Target: a DUF3168 domain-containing protein from Brevundimonas.

Target sequence: MMHERALQKALLAHLRADPGVSALLADRQWDAAPENPEHPHLVIGRSESRPLPGEGGGVEHALTLKAVSRFRGSEEAKAIVAAIRMSLSDAALQADGVRTVDVGVRFADVWPSPAGHRTYAVMRVRAVTEDM

Starting nanobody, numbered sequentially along its chain: QVQLVESGGGMVQPGGSLRLSCAASGFTLVIFDMSWVRRAPGKGPEWVSTIDVFSGSTSYADSVKGRFTISRDNAKNTLYLQMNSLKPEDTALYYCTAQAINVYGLSPTREEYWGQGTQVTVSS

The two are predicted to dock like this:
Amino acid sequence: MMHERALQKALLAHLRADPGVSALLADRQWDAAPENPEHPHLVIGRSESRPLPGEGGGVEHALTLKAVSRFRGSEEAKAIVAAIRMSLSDAALQADGVRTVDVGVRFADVWPSPAGHRTYAVMRVRAVTEDM
Amino acid sequence: QVQLVESGGGMVQPGGSLRLSCAASGFTLVIFDMSWVRRAPGKGPEWVSTIDVFSGSTSYADSVKGRFTISRDNAKNTLYLQMNSLKPEDTALYYCTAQAINVYGLSPTREEYWGQGTQVTVSS
């Protein structure tokens, strides 16, 4: 799963380096969050991928990102979605000999957690990767 | 169709232990969180614990940290809550919940599912 690992690595590095995203999330961005994580935070979740036909070796990905805000209102969660959408607009990600030819947020929604003690922001990100 | 069924509740003395189970079935969705929420008599719902299905990381309400352990058996699609050192304050109806994205269809939709609850009574 070379493309999948490279994409996850590049995405985390990119979001952590982005000033708008960092202002909200700092280093609380993980593929494996600690127990009782501080808020707000982002987890890179399930990824699905399929090869594209042709010689380019392209791979299409769908990733689910989940942000959790400590607030019952949606303002912080929506700000995180906006920052990530802006960060990925026209982004060129690369790692380990793999680069993106397309990346962006294709779906986002914000809603209260069970019992309403937190707010979730869930995003679906589409990416296409190829060998460099 | 999606179903969450809790079991394992009962009566126990203070200091005792119970293990709650939540069997999940009918999911064709991307589940991203599973949680336990409890409702004590005369109170609103209180979040107890969550397991992040993506990463496996866990979180707990302060009132149960160190006493309760959430876990999930992916092969059986079953969520557990091990409750140790139970106190009268833990008396409540305990619900299992799941948070998911339905990726089938034209646009993804969020889905939230709840079980019927299982009663835990800690008599003082």

All structures here are computed, and each effect on binding reflects how a structure prediction model judges the interface, with nothing measured.

## Mutant 1

What do F32Y, S57T, T97Q and P108S do to the starting parent? Binder F32 nestles against target K66, W111, Y120 and V122, while S57 meets target A33, T97 grazes P114 and P108 rests on F107.

Prediction: They greatly weaken binding, and the parent stays. The model cannot place the mutant reliably. The added hydroxyl at 32 may crowd a snug site, though any of the mutations could be responsible.

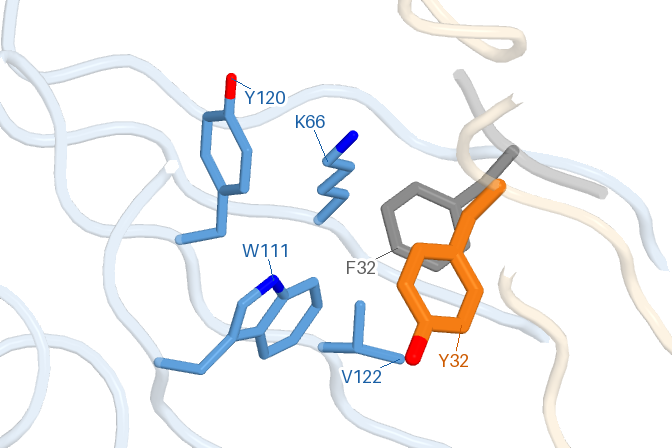
F32Y beside target K66, W111, Y120 and V122, with the old side chain gray, the new one orange and target residues blue. These views use one predicted model apiece and draw its polar contacts as dashes; the text goes by what most predictions agree on, which may be fewer bonds.

## Mutant 2

How does the parent respond to D33Y, D52N, S55G and V103I? Both aspartates form salt bridges with target K66, and D33 hydrogen-bonds to target Y120. S55 touches target A32, and V103 brushes R124.

Prediction: Binding is expected to weaken sharply, so the parent is kept. No dependable pose emerges, perhaps because target K66 loses both of its acidic partners.

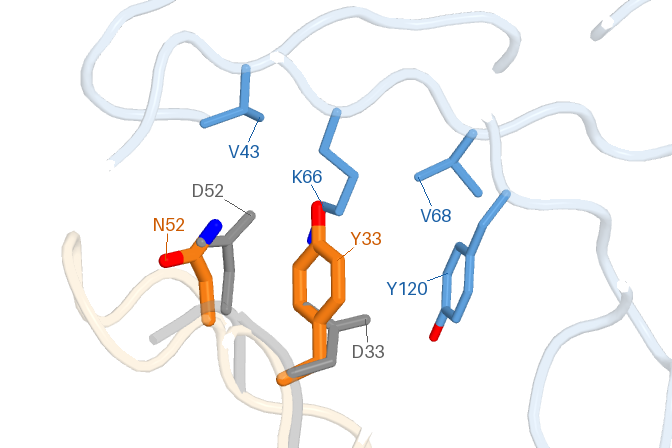
D33Y and D52N overlaid on the parent's pose, near target V43, K66, V68 and Y120.

## Mutant 3

What follows from F32W, F54R and I101P? Binder F32 contacts the target patch around W111, F54 covers target V43, G45 and T64, and I101 meets target V122 and R124.

Prediction: Much weaker binding is computed, and the mutant, which has no settled placement, is dropped. Arginine plausibly suits the uncharged patch poorly, and proline may distort CDR3.

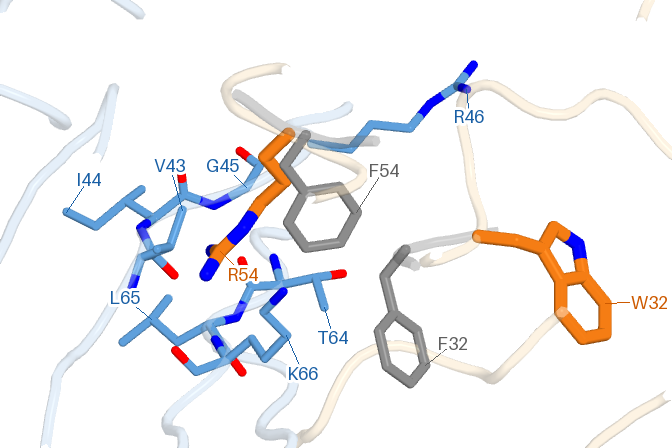
F54R and F32W overlaid on the parent's pose, near target V43, G45, T64 and K66.

## Mutant 4

What happens with D33E, S35F and T58Y? Binder D33 engages target K66 and Y120, S35 skims target P114, and T58 shares a backbone hydrogen bond with target N36.

Prediction: The set is predicted to weaken binding severely and is discarded. Its pose is uncertain. Glutamate keeps the charge but may overreach, while phenylalanine may not fit in a serine's space.

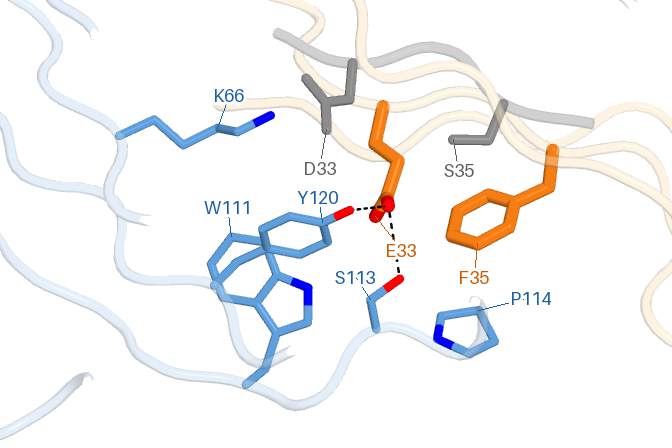
D33E and S35F beside target K66, W111, P114 and Y120.

## Mutant 5

How do F32I, D33A, D52N and N102D fare? Binder F32 leans on target K66 and nearby hydrophobic residues, both aspartates pair with that lysine, and N102 has no lasting contact.

Prediction: Modelled binding weakens greatly, leaving the parent in place. There is no trustworthy pose. Removing both carboxylates beside target K66 is a possible cause.

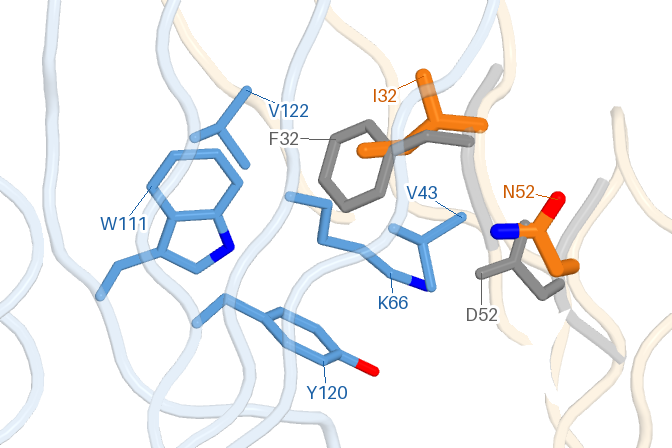
F32I and D52N overlaid on the parent's pose, near target K66, W111 and Y120.

## Mutant 6

What is the effect of F54V and R110K? Binder F54 lies over target V43, G45 and T64, while R110 forms a salt bridge with target D109 and rests against W111.

Prediction: The pair is predicted to weaken binding substantially and is not kept. The model finds no convincing arrangement. Both mutations remove a flat group, a ring or a guanidinium, so shape may matter beyond hydrophobicity and charge.

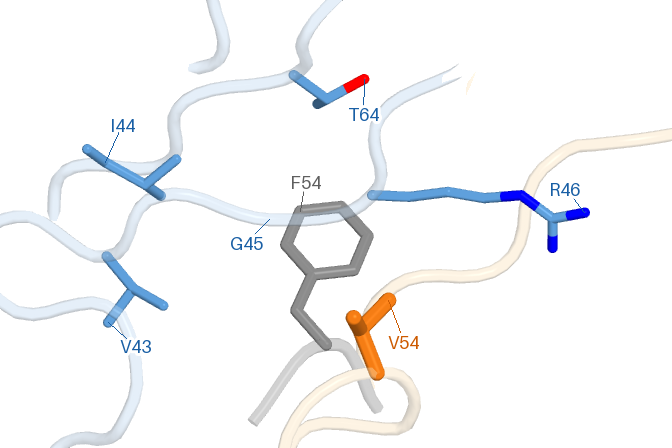
F54V overlaid on the parent's pose, near target V43, G45 and T64.

## Mutant 7

What about F54L, S55F, S59M and R110G? Binder F54 covers the target strand around G45, the serines touch target A32 and N36, and R110 engages target D109 and W111.

Prediction: Binding comes out far weaker in the model, and the parent remains. Although the pose is unresolved, glycine cannot replace the arginine's salt bridge, which probably contributes.

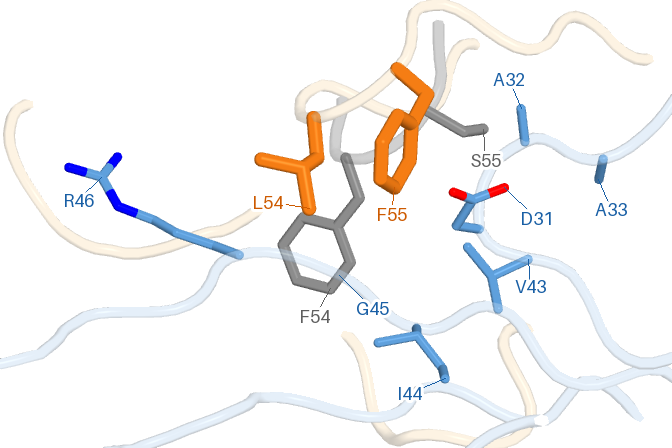
S55F and F54L overlaid on the parent's pose, near target A32, V43 and G45.

## Mutant 8

Do F54Y, S57Y and T97D alter binding? In the parent, F54 sits on target V43, G45 and T64, S57 meets target A33, and T97 lightly touches P114.

Prediction: They are expected to weaken it greatly and are left behind. No reliable complex is modelled. The tyrosines may need more room, or the new charge at 97 may disturb the base of CDR3.

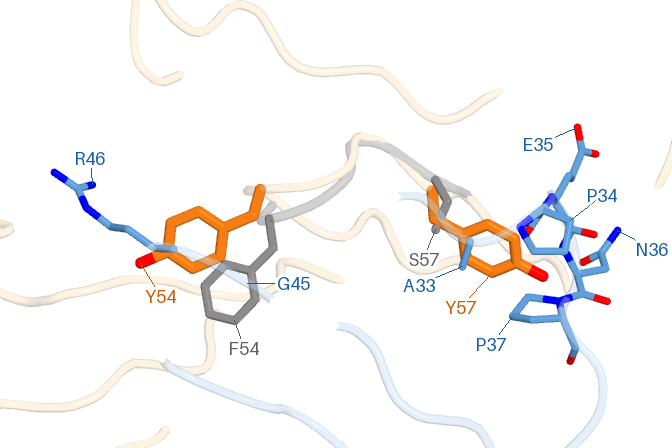
F54Y and S57Y overlaid on the parent's pose, near target A33, N36, G45 and R46.

## Mutant 9

Where do S35R, S59F, V103I and P108S lead? Binder S35 and V103 graze target P114 and R124 respectively, while S59 contacts target N36 and P108 contacts F107.

Prediction: Computed binding weakens steeply, so the parent carries on. The mutant's position is unclear. Arginine at 35 might be too bulky, and losing proline might loosen CDR3.

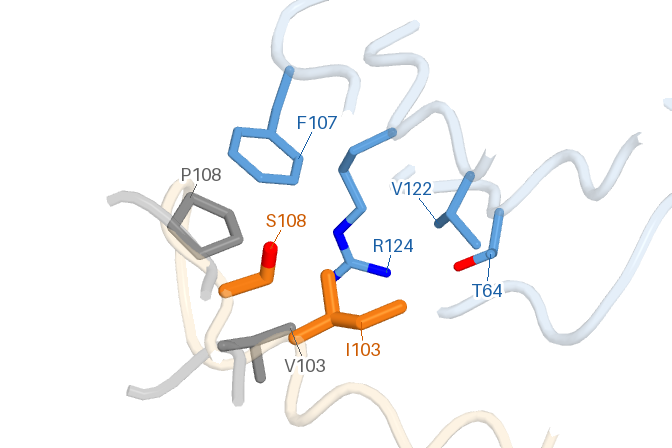
V103I and P108S beside target T64, F107, V122 and R124.

## Mutant 10

What comes of V30R, S55W, Q99W and P108W? Binder V30 brushes target E48, S55 meets A32 and P108 meets F107. Binder Q99 hydrogen-bonds to target W111 and touches P114 and Y120.

Prediction: The combination is predicted to weaken binding by a wide margin and is rejected. It yields no credible pose, possibly because three tryptophans overfill the interface.

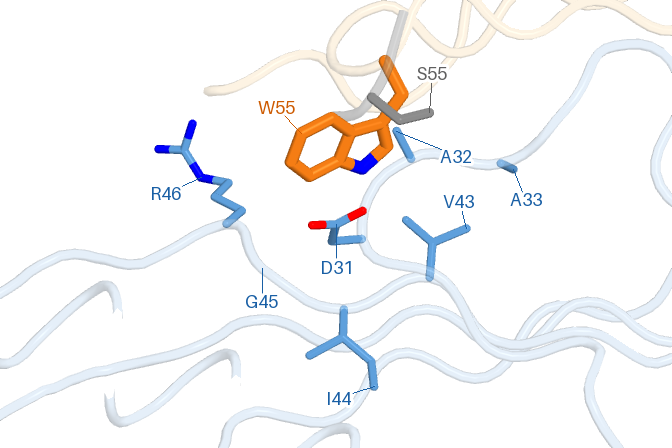
S55W beside target D31, A32, A33 and V43.

## Mutant 11

What do F32I and N102D do on their own? Binder F32 contacts target K66, W111, Y120 and V122, whereas N102 has no regular partner.

Prediction: They strengthen modelled binding, and this mutant becomes the parent. The pose shifts: I32 still contacts target K66, W111 and Y120 and adds a backbone hydrogen bond to K66, while binder V103 settles against target R124. D102 makes no consistent contact, so a better fit of the smaller isoleucine is the likelier explanation, though the two are not separated. Mutant 5 differs only by D33A and D52N, which ties its loss to that pair.

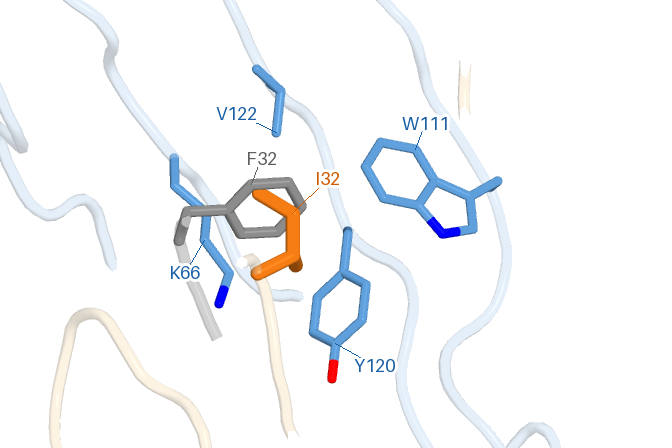
F32I beside target K66, W111, Y120 and V122.

## Mutant 12

How does this parent take D52M, F54V and L106V? Its D52 pairs with target K66, F54 lies on target V43, G45, T64 and K66, and L106 skims target R106 and F107.

Prediction: Binding is expected to weaken drastically, and the mutations are dropped. The model offers no firm placement. As in mutant 6, valine may cover too little of the surface under the ring.

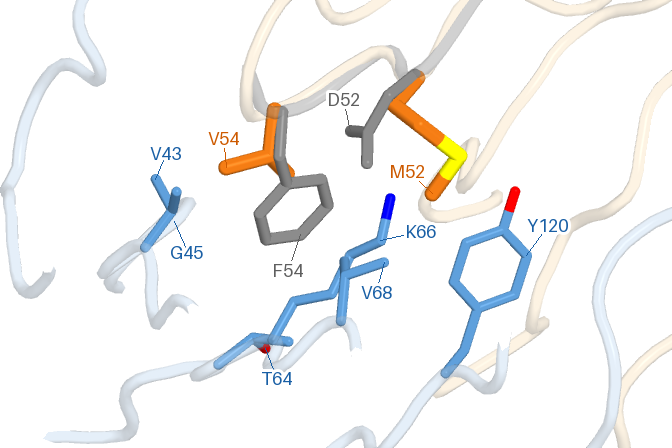
F54V and D52M overlaid on the parent's pose, near target V43, G45, T64 and K66.

## Mutant 13

What changes with V53D, I101W and V103Y? Binder V53 grazes target K66, and I101 touches target W111 and V122. V103 contacts target F107 and R124, with a backbone hydrogen bond to the latter.

Prediction: Predicted binding becomes much weaker, so the parent stands. No clear pose results. Two large aromatics may be more than the space between CDR3 and the target's strands allows.

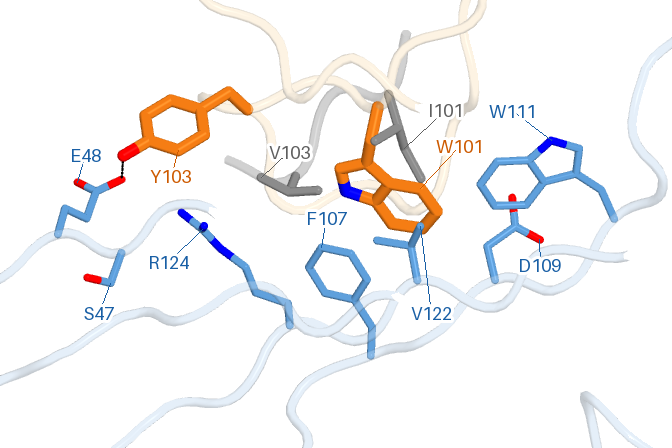
I101W and V103Y beside target F107, W111, V122 and R124.

## Mutant 14

How do D33A, D52N, E111Y and E112Y compare with the parent? Binder D33 touches target P114 and hydrogen-bonds to Y120, D52 pairs with target K66, and neither glutamate has a persistent contact.

Prediction: They are predicted to weaken binding and are not retained. The nanobody adopts a different pose, with N52 hydrogen-bonding to target E76 and the L24 backbone, A33 brushing target A23, and Y112 skimming P19 and G20. Losing both aspartates may again undermine the original site.

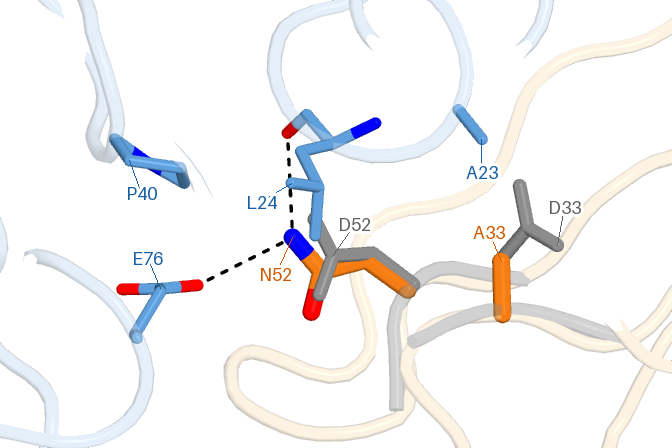
D52N and D33A near target A23, L24, P40 and E76, with the parent overlaid on the mutant's pose.

## Mutant 15

What results from D33Q and F54Q? Binder D33 contacts target P114 and Y120, and F54 spans target V43, G45, T64 and K66.

Prediction: The model points to far weaker binding, with no dependable pose, and the parent is unchanged. Glutamine supplies neither the charge of D33 nor the nonpolar face of F54, and either loss could matter.

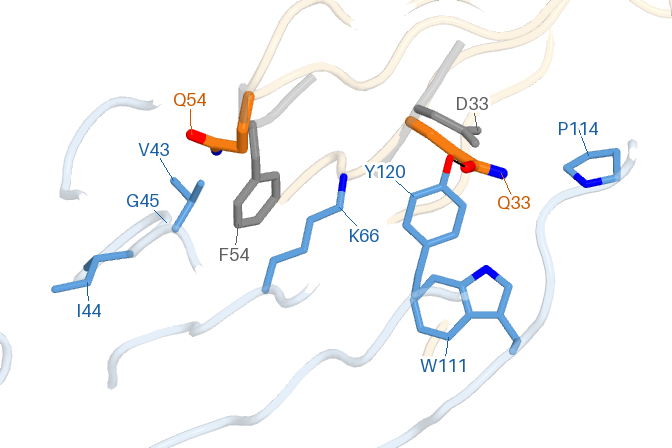
F54Q and D33Q beside target V43, G45, K66, P114 and Y120.

## Mutant 16

What happens with D52W, S59D and P108M? Binder D52 forms a salt bridge with target K66, S59 just reaches target R118, and P108 rests on target F107 and D109.

Prediction: Together they are predicted to strengthen binding, giving a new parent. W52 lies against target K66, A67, V68 and Y120. D59 touches target H117 and forms a salt bridge with R118, and M108 reaches target F107, V122 and R124. Binder S55 gains contacts with target P37 and H41, while I32 loses target K66 and D33 loses P114. Broader packing and the new charge pair may outweigh the lost salt bridge.

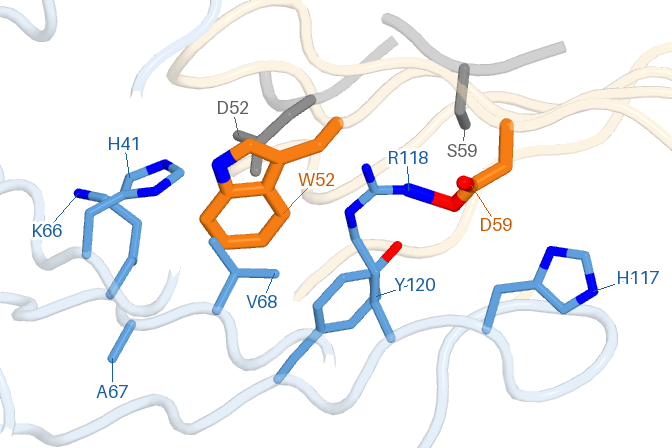
D52W and S59D beside target K66, V68, H117, R118 and Y120.

## Mutant 17

What do the reversions W52D and M108P do alongside V53G and E111K? Binder W52 contacts target K66, A67, V68 and Y120, and M108 contacts target F107, V122 and R124. Binder V53 and E111 lack steady partners.

Prediction: Computed binding strengthens, and the mutant takes over as parent. In a shifted pose, D52 regains its salt bridge to target K66, G53 grazes that lysine and P108 meets target F107 and R124. Binder I32 recovers its K66 contacts and V30 meets target T64, while S55 leaves target P37 and H41. Because the reversions restore earlier residues, the gain over mutant 11 lies with S59D, V53G and E111K as a group. Glycine may help CDR2 settle, but contacts explain no role for K111.

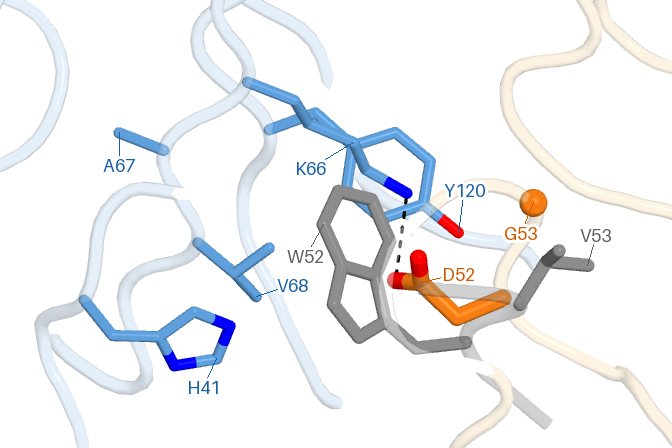
W52D and V53G beside target H41, K66, V68 and Y120.

## Mutant 18

How do D59S, Q99R and L106D fare? Binder D59 hydrogen-bonds to target H117, Q99 rests on and hydrogen-bonds to target W111, and L106 has no stable contact.

Prediction: They are expected to weaken binding greatly, so the parent is kept. The mutant cannot be placed with confidence. Earlier parents tolerate serine at 59, which casts more suspicion on the two new charges in CDR3.

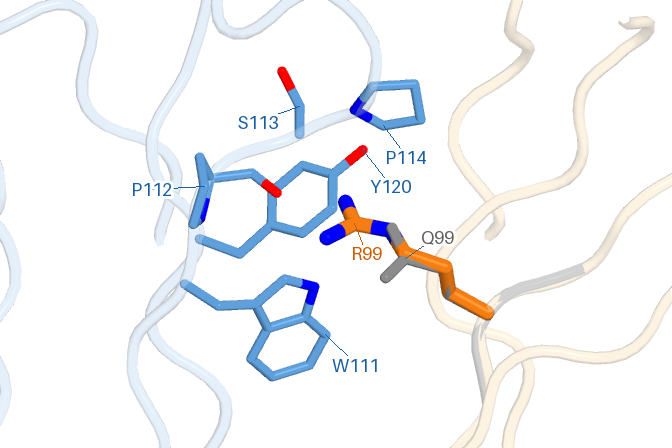
Q99R overlaid on the parent's pose, near target W111, P114 and Y120.

## What the target wants

The best design is mutant 17, predicted to bind far more strongly than the start. It carries F32I, V53G, S59D, N102D and E111K.

Final sequence: QVQLVESGGGMVQPGGSLRLSCAASGFTLVIIDMSWVRRAPGKGPEWVSTIDGFSGSTDYADSVKGRFTISRDNAKNTLYLQMNSLKPEDTALYYCTAQAIDVYGLSPTRKEYWGQGTQVTVSS

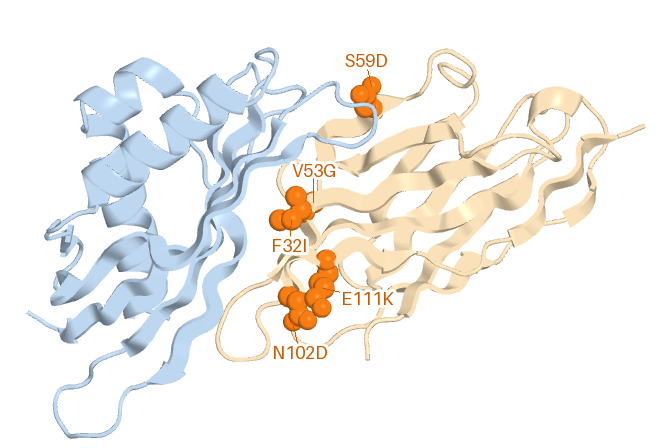
The final complex, with the target pale blue, the binder pale orange and side chains that differ from the start as orange spheres.

The predictions favor moderately sized nonpolar side chains against target F107, W111, Y120, V122 and R124, supplied by binder I32, I101, V103 and P108. They also favor phenylalanine at binder 54, where target G45 probably leaves room for a flat ring.

Around this packing, the favored binder has specific polar partners: D33 for target Y120, D52 for K66, D59 for the loop holding H117 and R118, Q99 for W111, and R110 for D109. Binder positions 52 and 108 have some latitude, since tryptophan and methionine there appear in a mutant with stronger predicted binding.

The clearest thing to avoid is neutralizing binder D33 and D52 together. Every mutant that replaces D33, F54, Q99 or R110, or enlarges position 32, 35 or 103, is also predicted to bind more weakly, though these changes always come with others and their separate costs remain uncertain.